# Substitutions in a minibinder against an *Acinetobacter baumannii* protein

The target was a zinc ribbon domain-containing protein from *Acinetobacter baumannii*.

Target sequence: MAVFFAVVGKIAGPSKPEKVASSQETTQDASVTSEPTKKENWINHVSKDEMRGTETRATRTISTNEADFEFPYNGGSNLVLTVRKGNGGTDLILNITKGQFICSSFDGCKVNFKFDSGKIQTVTMVGSDTHDTDILFVESEKTTKMLIQKLKESKKLIIEPSFFQEGTKQFTFDVEGFQEP

Starting binder sequence: QYDEYKKRAYEEYRKDLEELKEYTREQLKEAGSEEERKEILDSFEFFARGLYRNYLFMALVLGQ

A model of the two together, with the target as the first chain:
Amino acid sequence: MAVFFAVVGKIAGPSKPEKVASSQETTQDASVTSEPTKKENWINHVSKDEMRGTETRATRTISTNEADFEFPYNGGSNLVLTVRKGNGGTDLILNITKGQFICSSFDGCKVNFKFDSGKIQTVTMVGSDTHDTDILFVESEKTTKMLIQKLKESKKLIIEPSFFQEGTKQFTFDVEGFQEP
Amino acid sequence: QYDEYKKRAYEEYRKDLEELKEYTREQLKEAGSEEERKEILDSFEFFARGLYRNYLFMALVLGQ
Repeated sequence: MAVFFAVVGKIAGPSKPEKVASSQETTQDASVTSEPTKKENWINHVSKDEMRGTETRATRTISTNEADFEFPYNGGSNLVLTVRKGNGGTDLILNITKGQFICSSFDGCKVNFKFDSGKIQTVTMVGSDTHDTDILFVESEKTTKMLIQKLKESKKLIIEPSFFQEGTKQFTFDVEGFQEP
Repeated sequence: QYDEYKKRAYEEYRKDLEELKEYTREQLKEAGSEEERKEILDSFEFFARGLYRNYLFMALVLGQ
């Protein structure tokens, strides 16, 4: 009992879970939602820090499929793609809902992206500053901008990251309707 | 602020963590050395941290 409590407390302490508590924000701007979209693939969020006078905008989509992982991450896992724009620039972010990403410290985190029927693009990603294993960021601003342009032009995206003790898994996204945050 | 989605995410996390604890207890029963016990407990901490991180994302980012 005490061992498990202490472990849970220790894990909770140092993490910087994200700021995307933008659940207080509406996903659609009513003024622009007149476009004929048969489904909303992207959910928009705005988060404001009134104490610092800053704003973060994000749009998010979830994989249409689940991966099956071994215990203790069994039960189905989705990959989640977020594009976040804040004062420090724009990030393209992956989260895994159950499981842990794995990266080679020598080669970095290589993640394959395939837009529509295009060529496989190997994207270099990095973990968070606090070494959280459930989140990856595209490393370079140049690559982020290229991927954002591809998102604007595409209907389907397959992302293939690597996971601790699971090898690679493929996650499919319906990306039609993407608008930059 | 907790809502029904956040409560269900927490309940799922608690269930998964309890299963990990039970698995860890079974492994400890068969440990033959202090080194084996340390490895088992280190493994528990590694996976328990992962479960908590997965919960936080579900509750704070994907929650309503």

All structures and binding effects described here were inferred by computation rather than observed.

## 1. Mutant Q1N

With Q1N, predicted engagement of the target remained essentially unchanged. Neither glutamine nor the shorter asparagine made a lasting contact from the binder's N-terminal loop, so the shift in pose had no evident local cause. The starting design remained the parent sequence.

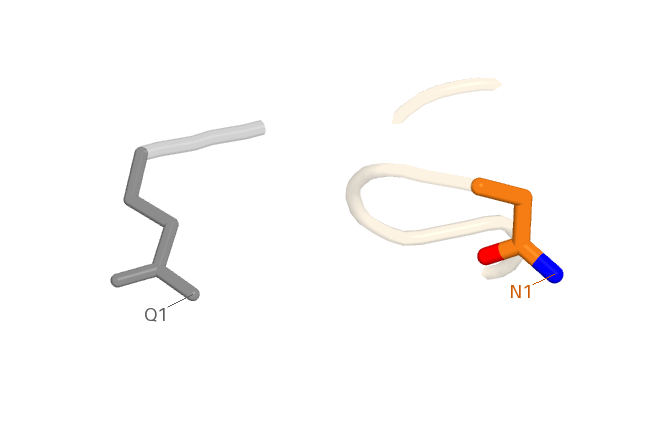
Q1N, with the old binder overlaid on the new pose and the old side chain in gray and the new in orange; target residues, blue in other close-ups, are too distant to appear. Only one of the repeated predictions is pictured each time, with dashes for its possible hydrogen bonds; a bond that most other predictions lack is treated as absent in the text.

## 2. Mutant G50E/N54Y

Against the target, the G50E/N54Y mutant was predicted to perform far worse than the parent sequence. Both positions lay in the binder's second helix. G50 had only grazed the target's Y73 and Q100, while N54 had rested against its T97 and K98 and hydrogen-bonded to its G99 backbone.

No reliable pose emerged for the mutant. Both substitutions added bulk close to the target, so crowding was a plausible cause, but their effects could not be separated. Neither was kept.

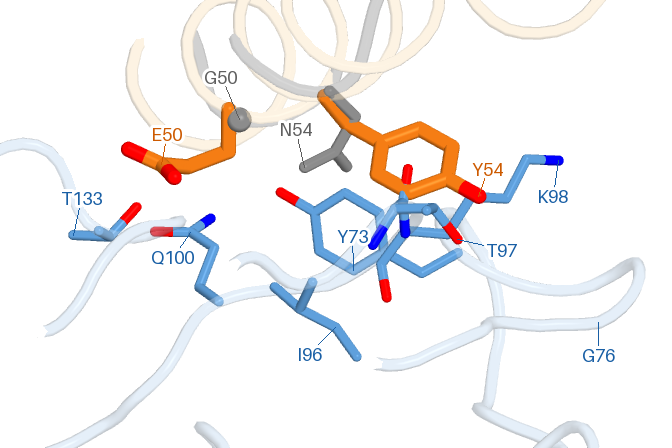
G50E and N54Y, overlaid on the earlier design's pose, with target residues including Y73, T97, K98 and Q100.

## 3. Mutant E12D

The E12D mutant was predicted to bind about as well as the parent sequence. E12, in the first helix, had formed a salt bridge with the target's K98. Aspartate kept the charge but was one methylene shorter, and it held no stable contact in the shifted pose. The bridge therefore seemed dispensable, perhaps because the binder's D16 offered the same lysine another partner. E12 stayed.

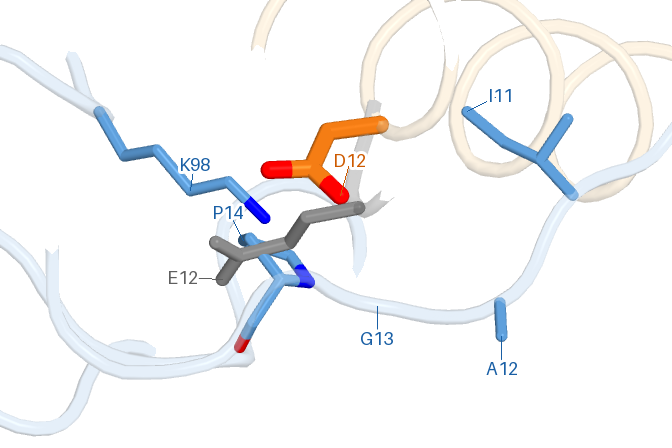
E12D, with the target's K98 and its stretch from I11 to P14.

## 4. Mutant A9V/Y55F

For A9V with Y55F, the computed call was better than the parent sequence. Neither position 9 in the first helix nor position 55 in the second touched the target consistently, before or after. The pose moved, and a backbone hydrogen bond between the binder's F47 and the target's Y73 disappeared.

These contacts did not explain the gain. Both substitutions increased hydrophobicity and may have altered the binder's own packing, but neither was tested alone. The double mutant became the parent sequence.

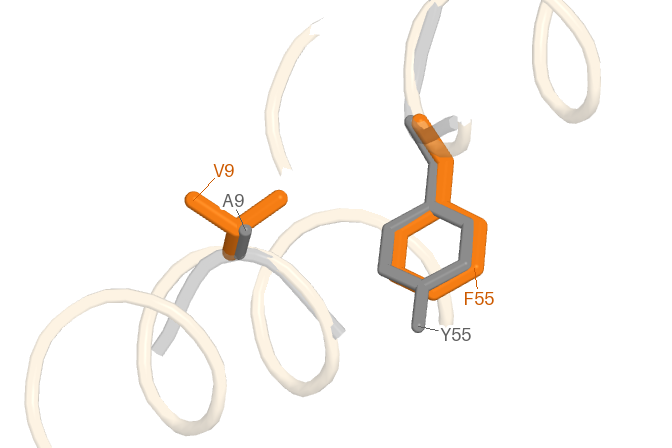
A9V and Y55F, with the old binder overlaid on the new pose and no target residue near enough to show.

## 5. Mutant L62F

Predicted engagement of the target fell sharply with L62F. Near the end of the second helix, L62 had made a hydrophobic contact with V80 on a target strand. With phenylalanine, the complex could not be modelled with confidence. The ring was also hydrophobic, so its greater size and rigid, flat shape were the likelier problem. Leucine was retained.

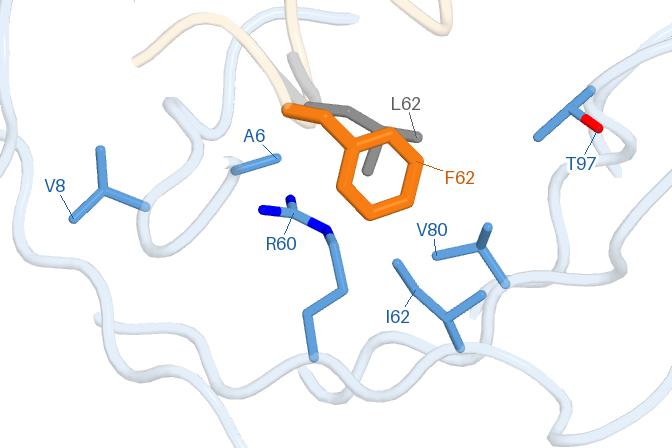
L62F, overlaid on the earlier design's pose, with target residues including R60, I62, V80 and T97.

## 6. Mutant E19G

Against the target, the E19G mutant performed better than the parent sequence in the predictions. Position 19, in the first helix, only brushed the target's F71 as either glutamate or glycine, although the pose shifted.

No new contact accounted for the result. Removing a charge beside an aromatic ring may have helped, even though glycine usually destabilizes helices. E19G joined A9V and Y55F in the parent sequence.

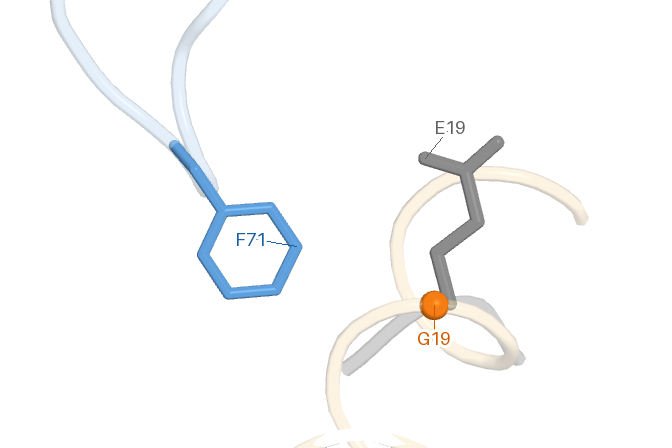
E19G, shown with the target's F71.

## 7. Mutant Q64N

The Q64N mutant was expected to bind with much the same strength as the parent sequence. The binder's C-terminal glutamine had lightly touched the target's H45, and the shorter asparagine found no regular partner as the pose adjusted. That glancing contact apparently contributed little. The substitution was not carried forward.

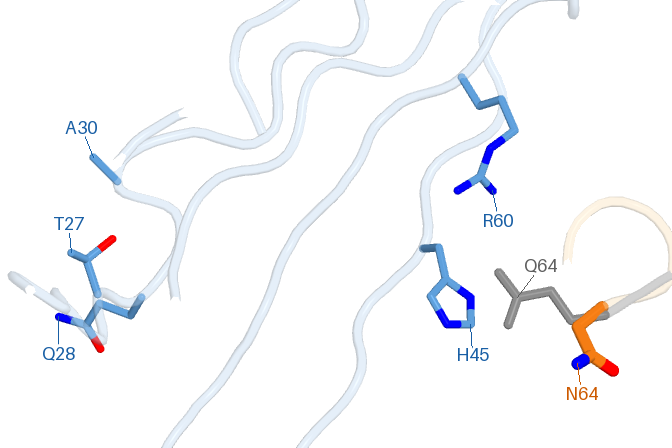
Q64N, with target residues including Q28, H45 and R60.

## 8. Mutant L51F

For L51F, the computed call was far worse than the parent sequence. L51, in the second helix, had leaned on the target's Y73. Phenylalanine reached both P72 and Y73, and in the altered pose the binder's V61 and Q64 met the target's R60 and E25, respectively.

Elsewhere, the binder's L20 lost its packing against the target's F71. The binder's N54 also lost both its hydrogen bond to the target's I96 backbone and its packing against K98. The larger ring seemed to have pushed the binder away from more valuable contacts, showing how a local gain can cost the interface as a whole. L51 stayed.

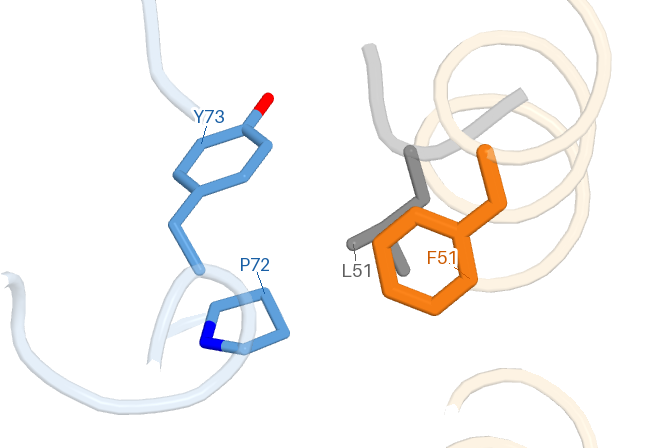
L51F, with the target's P72 and Y73.

## 9. Mutant K6R

With K6R, modelled engagement of the target held steady. The substitution preserved a positive charge early in the first helix, where neither residue had a persistent target partner. A shift in pose brought the binder's V61 against the target's R60, with no evident benefit. The parent sequence kept K6.

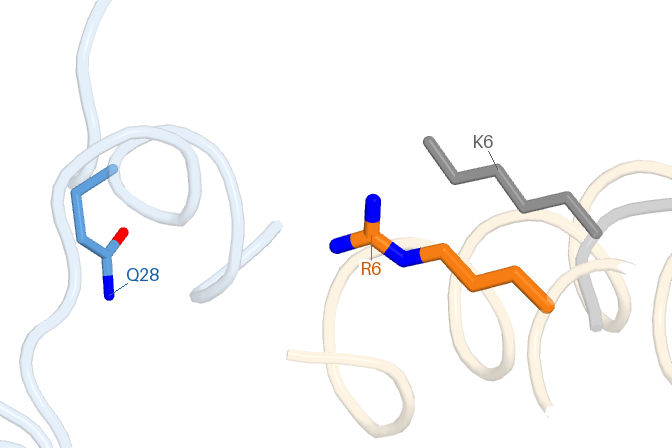
K6R, shown with the target's Q28.

## 10. Mutant R53D

Against the target, the R53D mutant was predicted to perform on par with the parent sequence. From the second helix, R53 had lain against the target's D132 and D134 and formed salt bridges with them. Aspartate instead placed a negative charge near these acids, which would ordinarily be unfavorable.

In the shifted pose, however, D53 hydrogen-bonded to the side chain and backbone of the target's T133, and the binder's R49 bonded to the target's H131 backbone. These interactions may have compensated, or the salt bridges may have been worth little. R53 was retained.

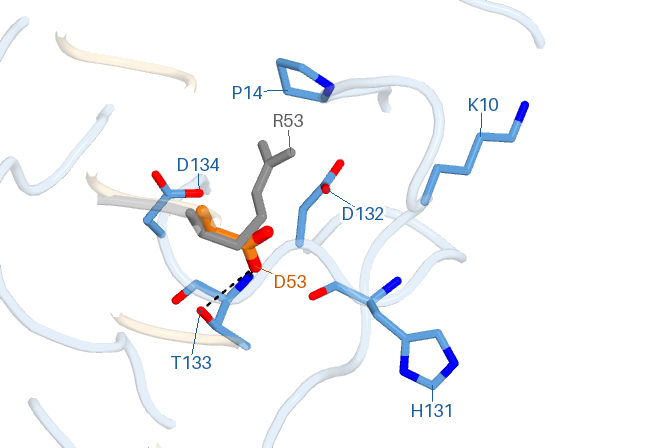
R53D, with target residues including H131, D132, T133 and D134.

## 11. Mutant Y23F

The Y23F mutant was predicted to bind about as avidly as the parent sequence. Both aromatic residues sat against the target's F71 from the first helix, despite a change in pose. This suggested that the ring supplied the contact and that tyrosine's hydroxyl added little. Y23 stayed.

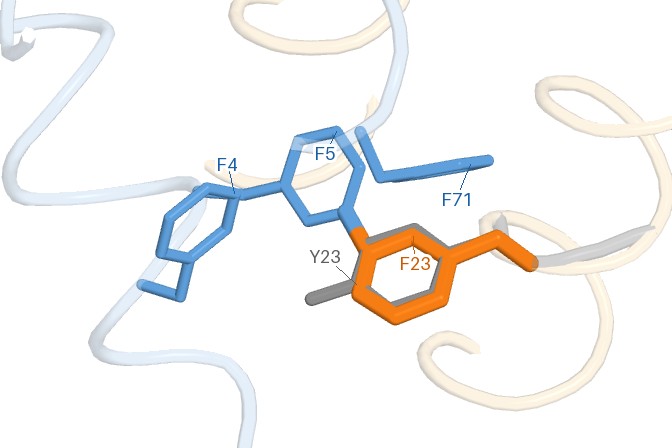
Y23F, with the old binder overlaid on the new pose beside the target's F4, F5 and F71.

## 12. Mutant D16G/R49K

For D16G with R49K, the computed call was much worse than the parent sequence. D16, in the first helix, had formed a salt bridge with the target's K98, whereas R49, in the second, had no consistent target contact. The mutant yielded no trustworthy pose.

Glycine removed a polar side chain facing the target and may have loosened the helix. R49K looked milder because it preserved the charge, but the pairing left the cause unresolved. Both substitutions were discarded.

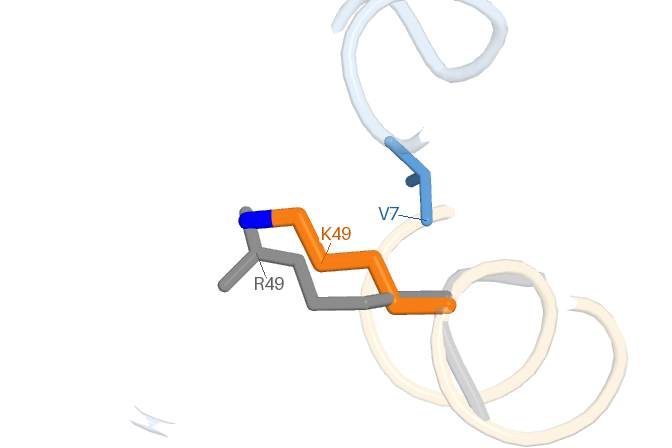
R49K, with the mutant overlaid on the earlier design's pose near the target's V7.

## 13. Mutant N54W

Predicted engagement of the target waned greatly with N54W. In the parent sequence, N54 had hydrogen-bonded to the backbone of the target's I96 and G99 while nestling against T97 and K98. Tryptophan left the binder without a credible pose.

A small amide can both donate and accept hydrogen bonds close to a backbone, and a bulky indole probably could not fit there. This agreed with the earlier result for G50E/N54Y, and here position 54 alone was responsible. N54 was kept.

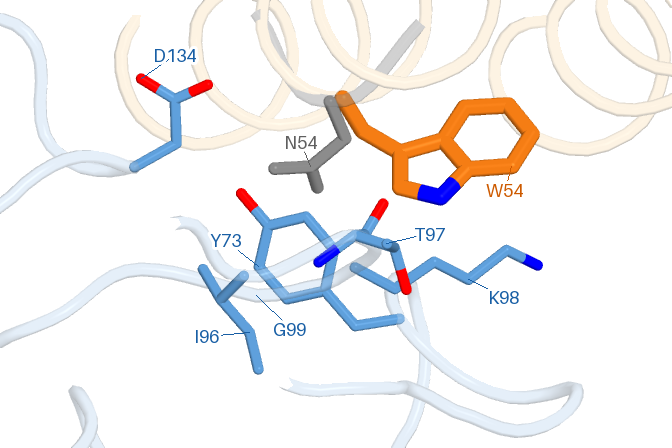
N54W, overlaid on the earlier design's pose, with target residues including I96, T97, K98 and G99.

## 14. Mutant D16N

Against the target, the modelled performance of D16N roughly matched that of the parent sequence. The neutral amide gave up the salt bridge to the target's K98, instead settling against the target's P72 and N74 and hydrogen-bonding to their backbone. As the pose moved, the binder's L51 also reached the target's P72.

Position 16 thus did not seem to need a charge, at least when other polar contacts were available. Loss of the bridge alone was therefore an unlikely explanation for the D16G/R49K result. D16 remained.

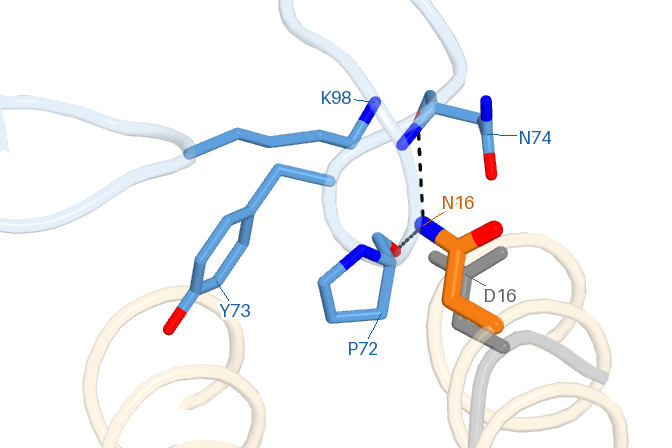
D16N, with the target's P72, Y73, N74 and K98.

## 15. Mutant F47L

The F47L mutant was predicted to bind more avidly than the parent sequence. Leucine, in the second helix, packed against the same target residues as phenylalanine had: P72, Y73 and F164. The pose shifted, and the backbone hydrogen bond to the target's Y73, lost with A9V/Y55F, returned.

The smaller, more flexible side chain may have fitted better among these rings. The hydrogen bond may also have helped, although its earlier loss had accompanied an improvement. F47L was carried forward.

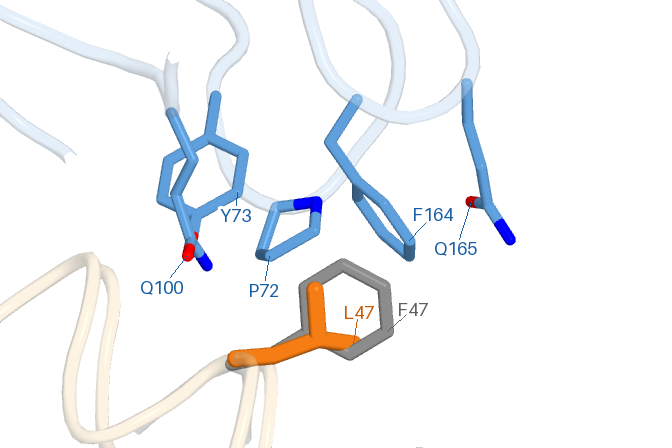
F47L, with the target's P72, Y73, Q100, F164 and Q165.

## The final design

The best design combined A9V, E19G, F47L and Y55F. It had a confidently modelled interface and was predicted to bind far better than the starting design.

Final binder sequence: QYDEYKKRVYEEYRKDLEGLKEYTREQLKEAGSEEERKEILDSFEFLARGLYRNFLFMALVLGQ

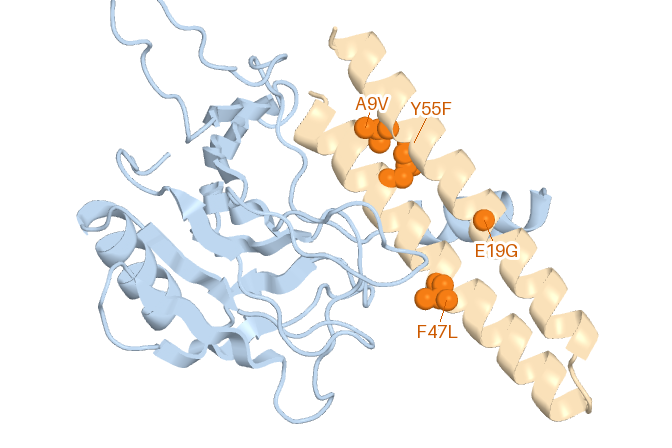
The whole final complex, with the target in pale blue, the binder in pale orange and the side chains that differ from the start as orange spheres.

## What the target wants from a binder

The predictions favored hydrophobic side chains of the right size around the target's F71, P72, Y73 and F164. The binder's L20, an aromatic residue at 23, and leucines at 47 and 51 covered this patch, with F46 against the target's Q100 and F164. Further along, the binder's F57 and M58 met the target's T97, and its F57 and L62 met the target's V80. Positions 20, 46, 57 and 58 were never varied, so their preferences remained untested.

Among polar positions, the predictions most clearly favored the binder's small N54, bonded to the target's I96 and G99 backbone. Salt bridges from binder positions 12 and 16 to the target's K98, and from 53 to its D132 and D134, were individually replaceable by the polar residues tried. Glycine at 19 and the V9/F55 pair were favored for reasons the contacts did not reveal.

The main thing to avoid was extra bulk at close contacts: phenylalanine at binder position 51 or 62, or tryptophan at 54. The G50E/N54Y and D16G/R49K pairs were also strongly disfavored in the predictions.